# Shaping a minibinder for a DNA base-flipping protein

The binder covers a largely nonpolar surface of a DNA base-flipping protein, running along a helix near the start of the target's chain and reaching its C-terminal tail.

Target sequence: MSDQNNFSQRVWQIIAAIPPGKVITYGDVAQLAGSPRAARQVGGVLRRLPEGSKLPWFRVINRHGRISLQGDDLFRQRDALEAEGIEVSDVGEIELEKYRWQI

Starting binder, 74 residues: SDEIRQIAIDVLREEGLSLALAEYVAKLAMKEIDRRLRRGEVLSEEEVERIARKYLEKLYKENPQVKELVDWLQ

Here is the predicted structure of the unmutated complex.
Amino acid sequence: MSDQNNFSQRVWQIIAAIPPGKVITYGDVAQLAGSPRAARQVGGVLRRLPEGSKLPWFRVINRHGRISLQGDDLFRQRDALEAEGIEVSDVGEIELEKYRWQI
Amino acid sequence: SDEIRQIAIDVLREEGLSLALAEYVAKLAMKEIDRRLRRGEVLSEEEVERIARKYLEKLYKENPQVKELVDWLQ
């Protein structure tokens, strides 16, 4: 298996383990996956998830505490986070200090 | 201690967890293990592994997709 597939698998496991009601950043996932500078690559892994994936991709936000998606995708992510009791502002902002997974 | 923690990590890696997840679950298990050791209990390697698997099962119950991934990738 290629290094890219192994990285994707590590990303998948980390994201799958984020507890409901918690979030982490793309950079956190990259660090946990063993490639601390690969936050952009984590975004790529998430964008390539198949339709209907059960992975909780919506629990990953940017380092500023915001949903980085736009339009309908922003609303889908916000709705998913709110369904778990996470407060999300109208512009997609989340209090990282309050909801960050303590891994 | 470090040897006991490594036993827990090793069994969790054998179960298919990434290193980061194995370390995370081992950290949870070590809270219980350290408490038992401070009370004077003697824990065999098999008991350490059983405790580590107990916390793995708790992770699976809270995050069922982790187990699906581990099973699917094996």
């Amino acid at each position: 298996m290629s290094d890219q597939n192994n990285f994707s698998q590590r990303v998948w496991q980390i994201i799958a383990a984020i507890p409901p009601g918690k979030v982490i950043t793309y950079g956190d996932v990259a660090q946990l996956a063993g490639s601390p500078r690969a936050a952009r690559q984590v975004g790529g892994v998430l964008r390539r998830l198949p339709e209907g994936s059960k992975l909780p991709w919506f629990r990953v936000i940017n380092r500023h505490g915001r949903i980085s998606l736009q339009g309908d995708d922003l609303f889908r992510q916000r709705d998913a986070l709110e369904a778990e009791g996470i407060e999300v502002s109208d512009v997609g902002e989340i209090e990282l200090e309050k909801y960050r997974w303590q891994i | 201690s470090d040897e006991i923690r490594q036993i827990a990590i090793d069994v969790l890696r054998e179960e298919g967890l990434s290193l980061a997840l194995a370390e995370y679950v081992a950290k949870l298990a070590m809270k219980e293990i350290d408490r038992r050791l401070r009370r004077g209990e003697v824990l065999s390697e098999e008991e350490v592994e059983r405790i580590a698997r107990k916390y793995l099962e708790k992770l699976y119950k809270e995050n069922p997709q982790v187990k699906e991934l581990v099973d699917w990738l094996q």

Binder L21, N63 and V66 gather around target A17, while binder L69 and W72 rest against target W12. All structures here are predicted, and every outcome is computed from them rather than measured. Each mutant is made from the template, meaning the best design so far.

## The rim of the interface

Problem: Imagine a mutant that differs from the starting template only by Y24R. How does its affinity compare?

Solution: Y24R has far lower predicted affinity. Binder Y24, in helix 2, lies against target W101 and I103 and hydrogen-bonds to W101. The mutant cannot be placed confidently, but a flexible, charged arginine is probably a poor substitute for the ring.

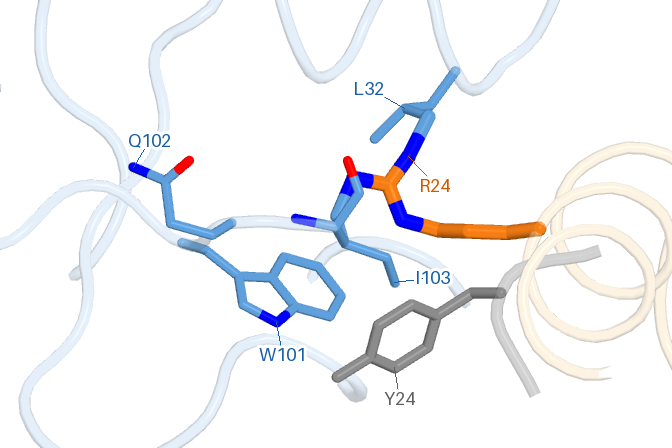
Y24R near target W101 and I103, with the old side chain gray, the new one orange and target residues blue. Here and below, any dashes link polar atoms that lie close in one sampled model; the text goes by what most predictions agree on, which may be fewer bonds.

Problem: What is the net effect of E62W on binding?

Solution: E62W gives a predicted net loss. Binder E62, in helix 3, touches target P20. Tryptophan often stacks well on proline, but no reliable arrangement emerges here, so the cause stays open.

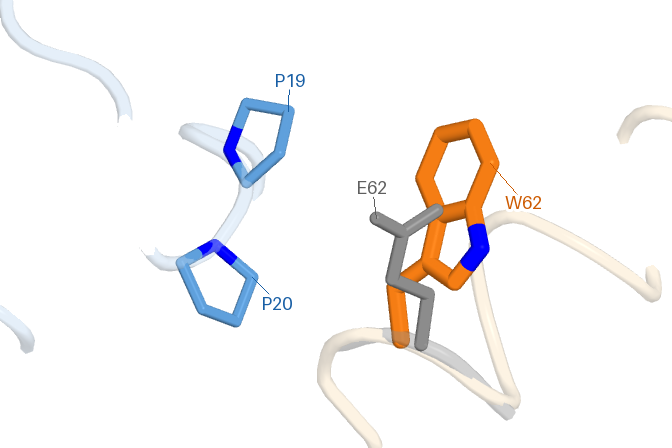
E62W beside target P19 and P20.

Problem: Does A20Y give the target a stronger partner?

Solution: No, A20Y is predicted to make a weaker one. The methyl group of binder A20, in helix 2, meets target L32. Tyrosine may be too bulky there, although the mutant's placement is too uncertain to tell.

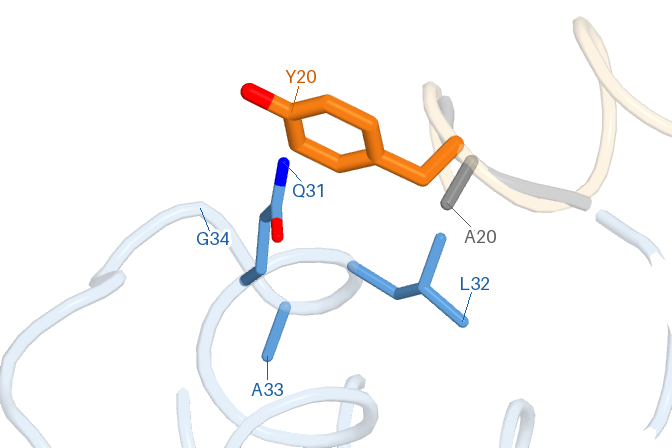
A20Y with target Q31, L32, A33 and G34.

Problem: Does K27T bind less well than the template?

Solution: Yes, K27T is expected to bind less well. Binder K27, in helix 2, only grazes target Q102 and I103, and the mutant has no dependable bound model. Threonine's low helix propensity might contribute. The starting design remains the template.

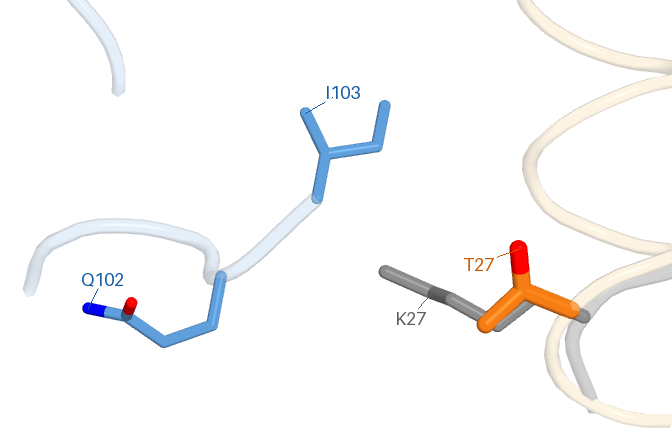
K27T near target Q102 and I103.

## The binder's loops and neighboring helices

Problem: Suppose the only replacement is S18A. How does affinity compare?

Solution: S18A has far higher predicted affinity and becomes the template. This binder loop residue keeps its backbone hydrogen bond to target Q13 and now also nestles against target R10. Losing the hydroxyl plausibly suits the nonpolar stem of that arginine.

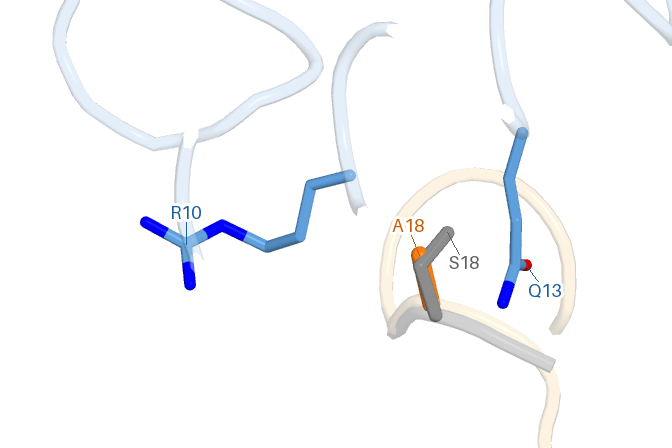
S18A with target R10 and Q13.

Problem: What is the net effect of adding K27F to this template?

Solution: K27F brings a large computed loss. Where the binder's lysine brushes target Q102 and I103, phenylalanine finds no lasting contact. Such marginal contacts do not explain the size of the drop.

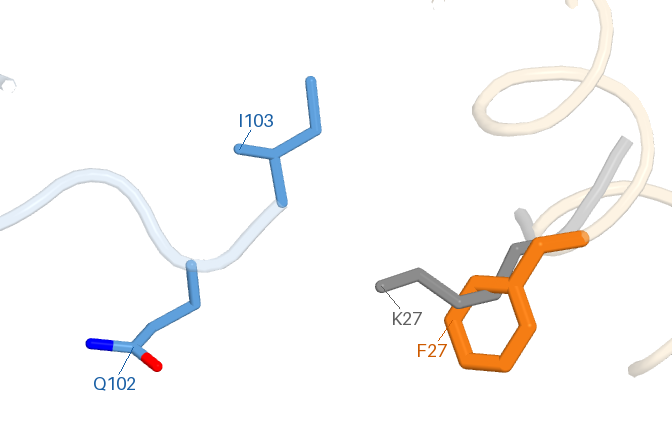
K27F near target Q102 and I103.

Problem: Could N63Y make a stronger partner for the target?

Solution: No, N63Y makes a weaker one in the prediction. In the binder loop before helix 4, tyrosine keeps asparagine's contact with target A17 and adds P19, while binder Q65 reaches target L55. However, binder Y24 loses both its packing and its hydrogen bond with target W101, which may outweigh those gains.

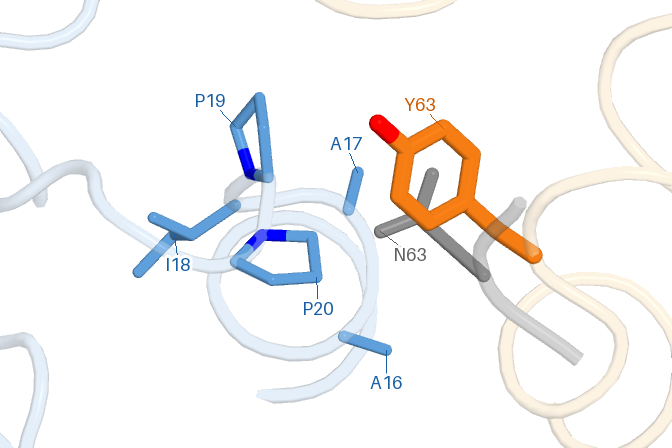
N63Y beside target A17 and P19.

Problem: Does the binder replacement K54L weaken binding?

Solution: No, K54L is predicted to bind about as well. Neither lysine nor leucine at this helix 3 position keeps in touch with the target, which likely explains the indifference. The replacement is not carried forward.

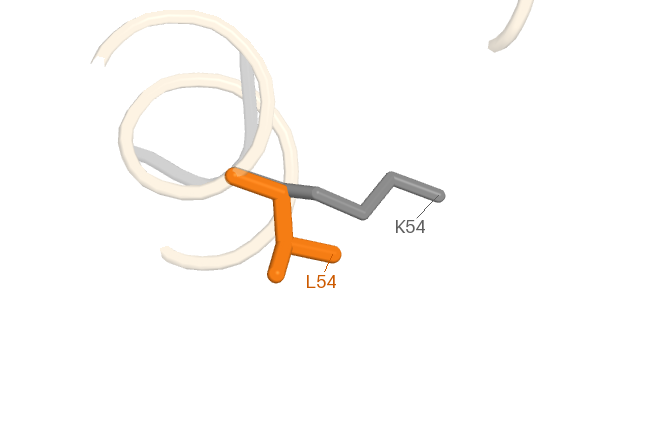
Binder replacement K54L, with no target residue close enough to draw.

Problem: Picture the template with N63V alone. Where does its affinity stand?

Solution: N63V has far lower modelled affinity. Asparagine rests on target A17, whereas valine only skims A16 and A17, and binder Y24 loses its hydrogen bond to target W101. A short, branched side chain may seat this loop poorly.

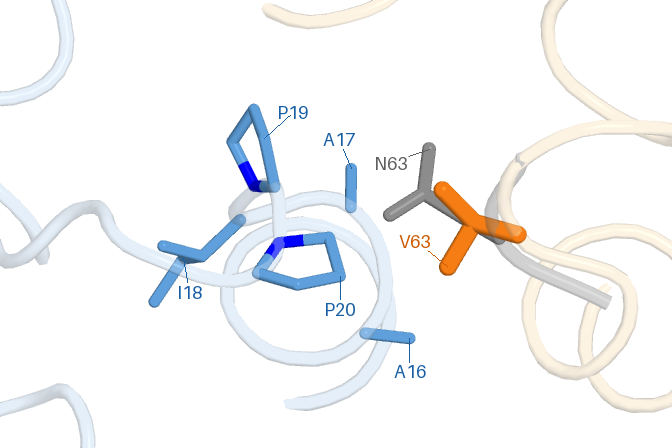
N63V near target A16 and A17.

## Beside the target's tryptophans

Problem: What net effect does Y24R have now that the template carries S18A?

Solution: Y24R again gives a large predicted loss. Arginine retains contact with target I103 but gives up tyrosine's packing and hydrogen bond with W101. Binder A18 gains contact with target Q13, while binder N63 leaves target A17. The ring appears important for holding the target's tail.

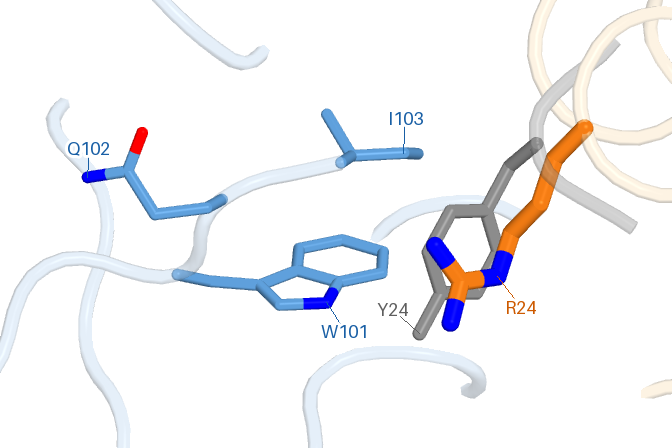
Y24R with target W101, Q102 and I103.

Problem: Does the target find a stronger partner in L69Y?

Solution: No, L69Y is computed to be a weaker one. Binder L69, in helix 4, sits against target W12 and Q13. Tyrosine keeps both and adds target A16 and L55, so the contacts alone do not account for the loss.

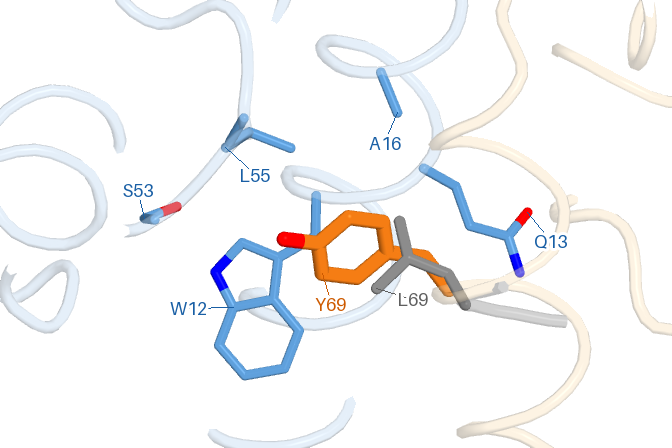
L69Y among target W12, Q13, A16 and L55.

Problem: Does L69I bind less well than the template?

Solution: No, L69I is expected to bind about equally well. Isoleucine loses target Q13 but stays on W12, suggesting that an aliphatic side chain of this size suffices. The template keeps leucine.

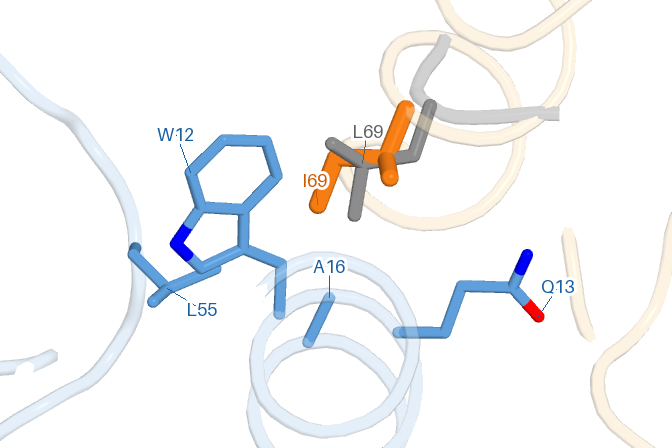
L69I with target W12 and Q13.

## Around target A17 and its flanks

Problem: Imagine the double mutant A20E/N63I. How does its affinity compare?

Solution: A20E/N63I has far lower predicted affinity. In the template, binder A20 meets target L32 and binder N63 meets target A17; how the mutant sits is uncertain. A charge beside leucine or a branched residue in the loop could hurt, but their effects cannot be separated.

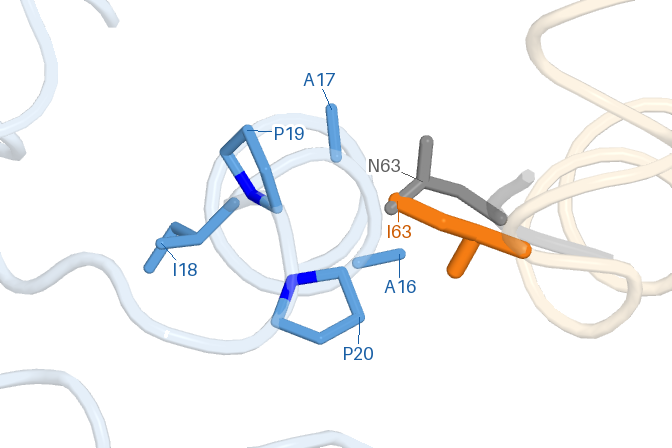
The N63I replacement of A20E/N63I, near target A17 and P19.

Problem: What is the net effect of L28D/N63R?

Solution: L28D/N63R gives a predicted net gain, and both replacements join the template. Binder position 28, in helix 2, has no persistent target contact before or after. Binder R63 keeps target A17 and extends to P19, perhaps using its long, flexible stem. Neither replacement is tested alone, so the credit belongs to the pair.

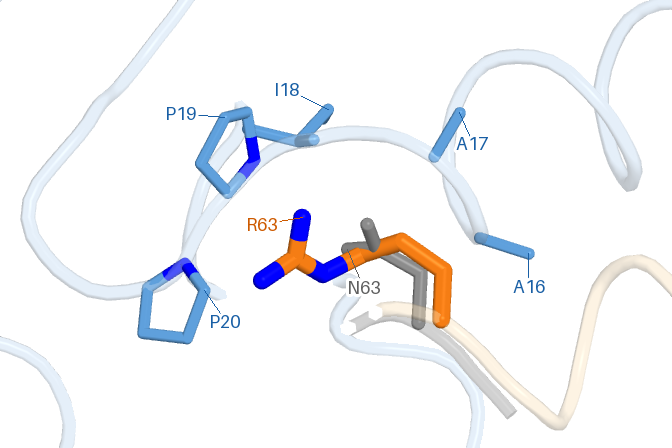
The N63R replacement of L28D/N63R, beside target A17 and P19.

Problem: Does Q65L offer the target a stronger partner?

Solution: Yes, Q65L is predicted to be stronger and is carried forward. Binder Q65, in helix 4, already touches target K54 and L55. Leucine keeps both and adds target A16, and probably matches these hydrocarbon surfaces better than a polar amide does.

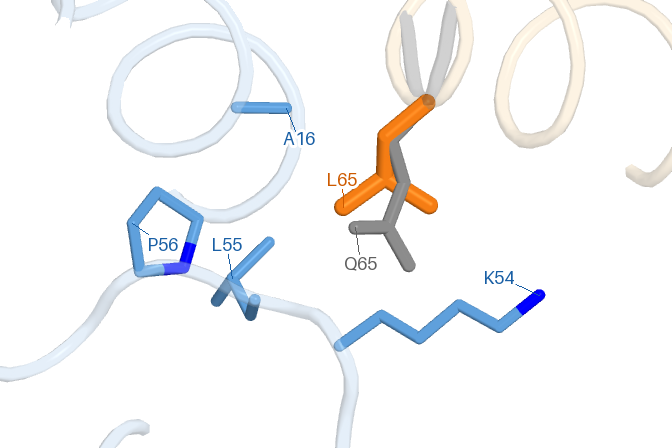
Q65L among target A16, K54, L55 and P56.

Problem: Does L21F bind less well than this template?

Solution: Yes, L21F is predicted to bind far less well and is set aside. Binder L21, in helix 2, fits against target Q13 and A17. The mutant yields no trustworthy placement, so crowding by the larger ring is only a possible explanation.

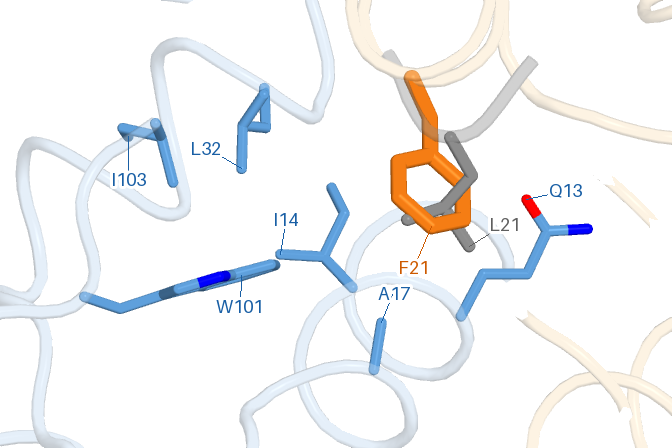
L21F with target Q13, I14, A17 and L32.

## The interface as a whole

The best design carries S18A/L28D/N63R/Q65L. Its interface is confidently modelled, and its predicted binding is far better than that of the starting design.

Final sequence: SDEIRQIAIDVLREEGLALALAEYVAKDAMKEIDRRLRRGEVLSEEEVERIARKYLEKLYKERPLVKELVDWLQ

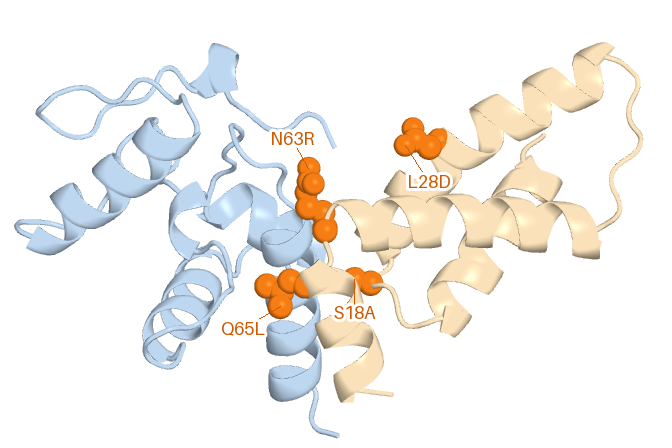
The final complex, with the target pale blue, the binder pale orange and the side chains of S18A/L28D/N63R/Q65L as orange spheres.

The predictions favor modestly sized nonpolar side chains along the target helix: binder A18 against target R10, binder L21 against target Q13 and A17, binder L65 against target A16 and the nearby loop, and leucine or isoleucine at binder position 69 against target W12. The backbones of binder G16 and A18 hydrogen-bond to target Q13.

At the edges, they favor a small alanine at binder position 20, lysine at 27 and arginine at 63, the last tested only alongside D28. Binder Y24 supplies a ring for target W101 and I103, and this packing persists in the final model although its hydrogen bond does not.

They disfavor arginine at binder position 24, valine at 63, threonine at 27, and the aromatic replacements tried at 20, 21, 27, 62, 63 and 69, even where a larger ring touches more of the target.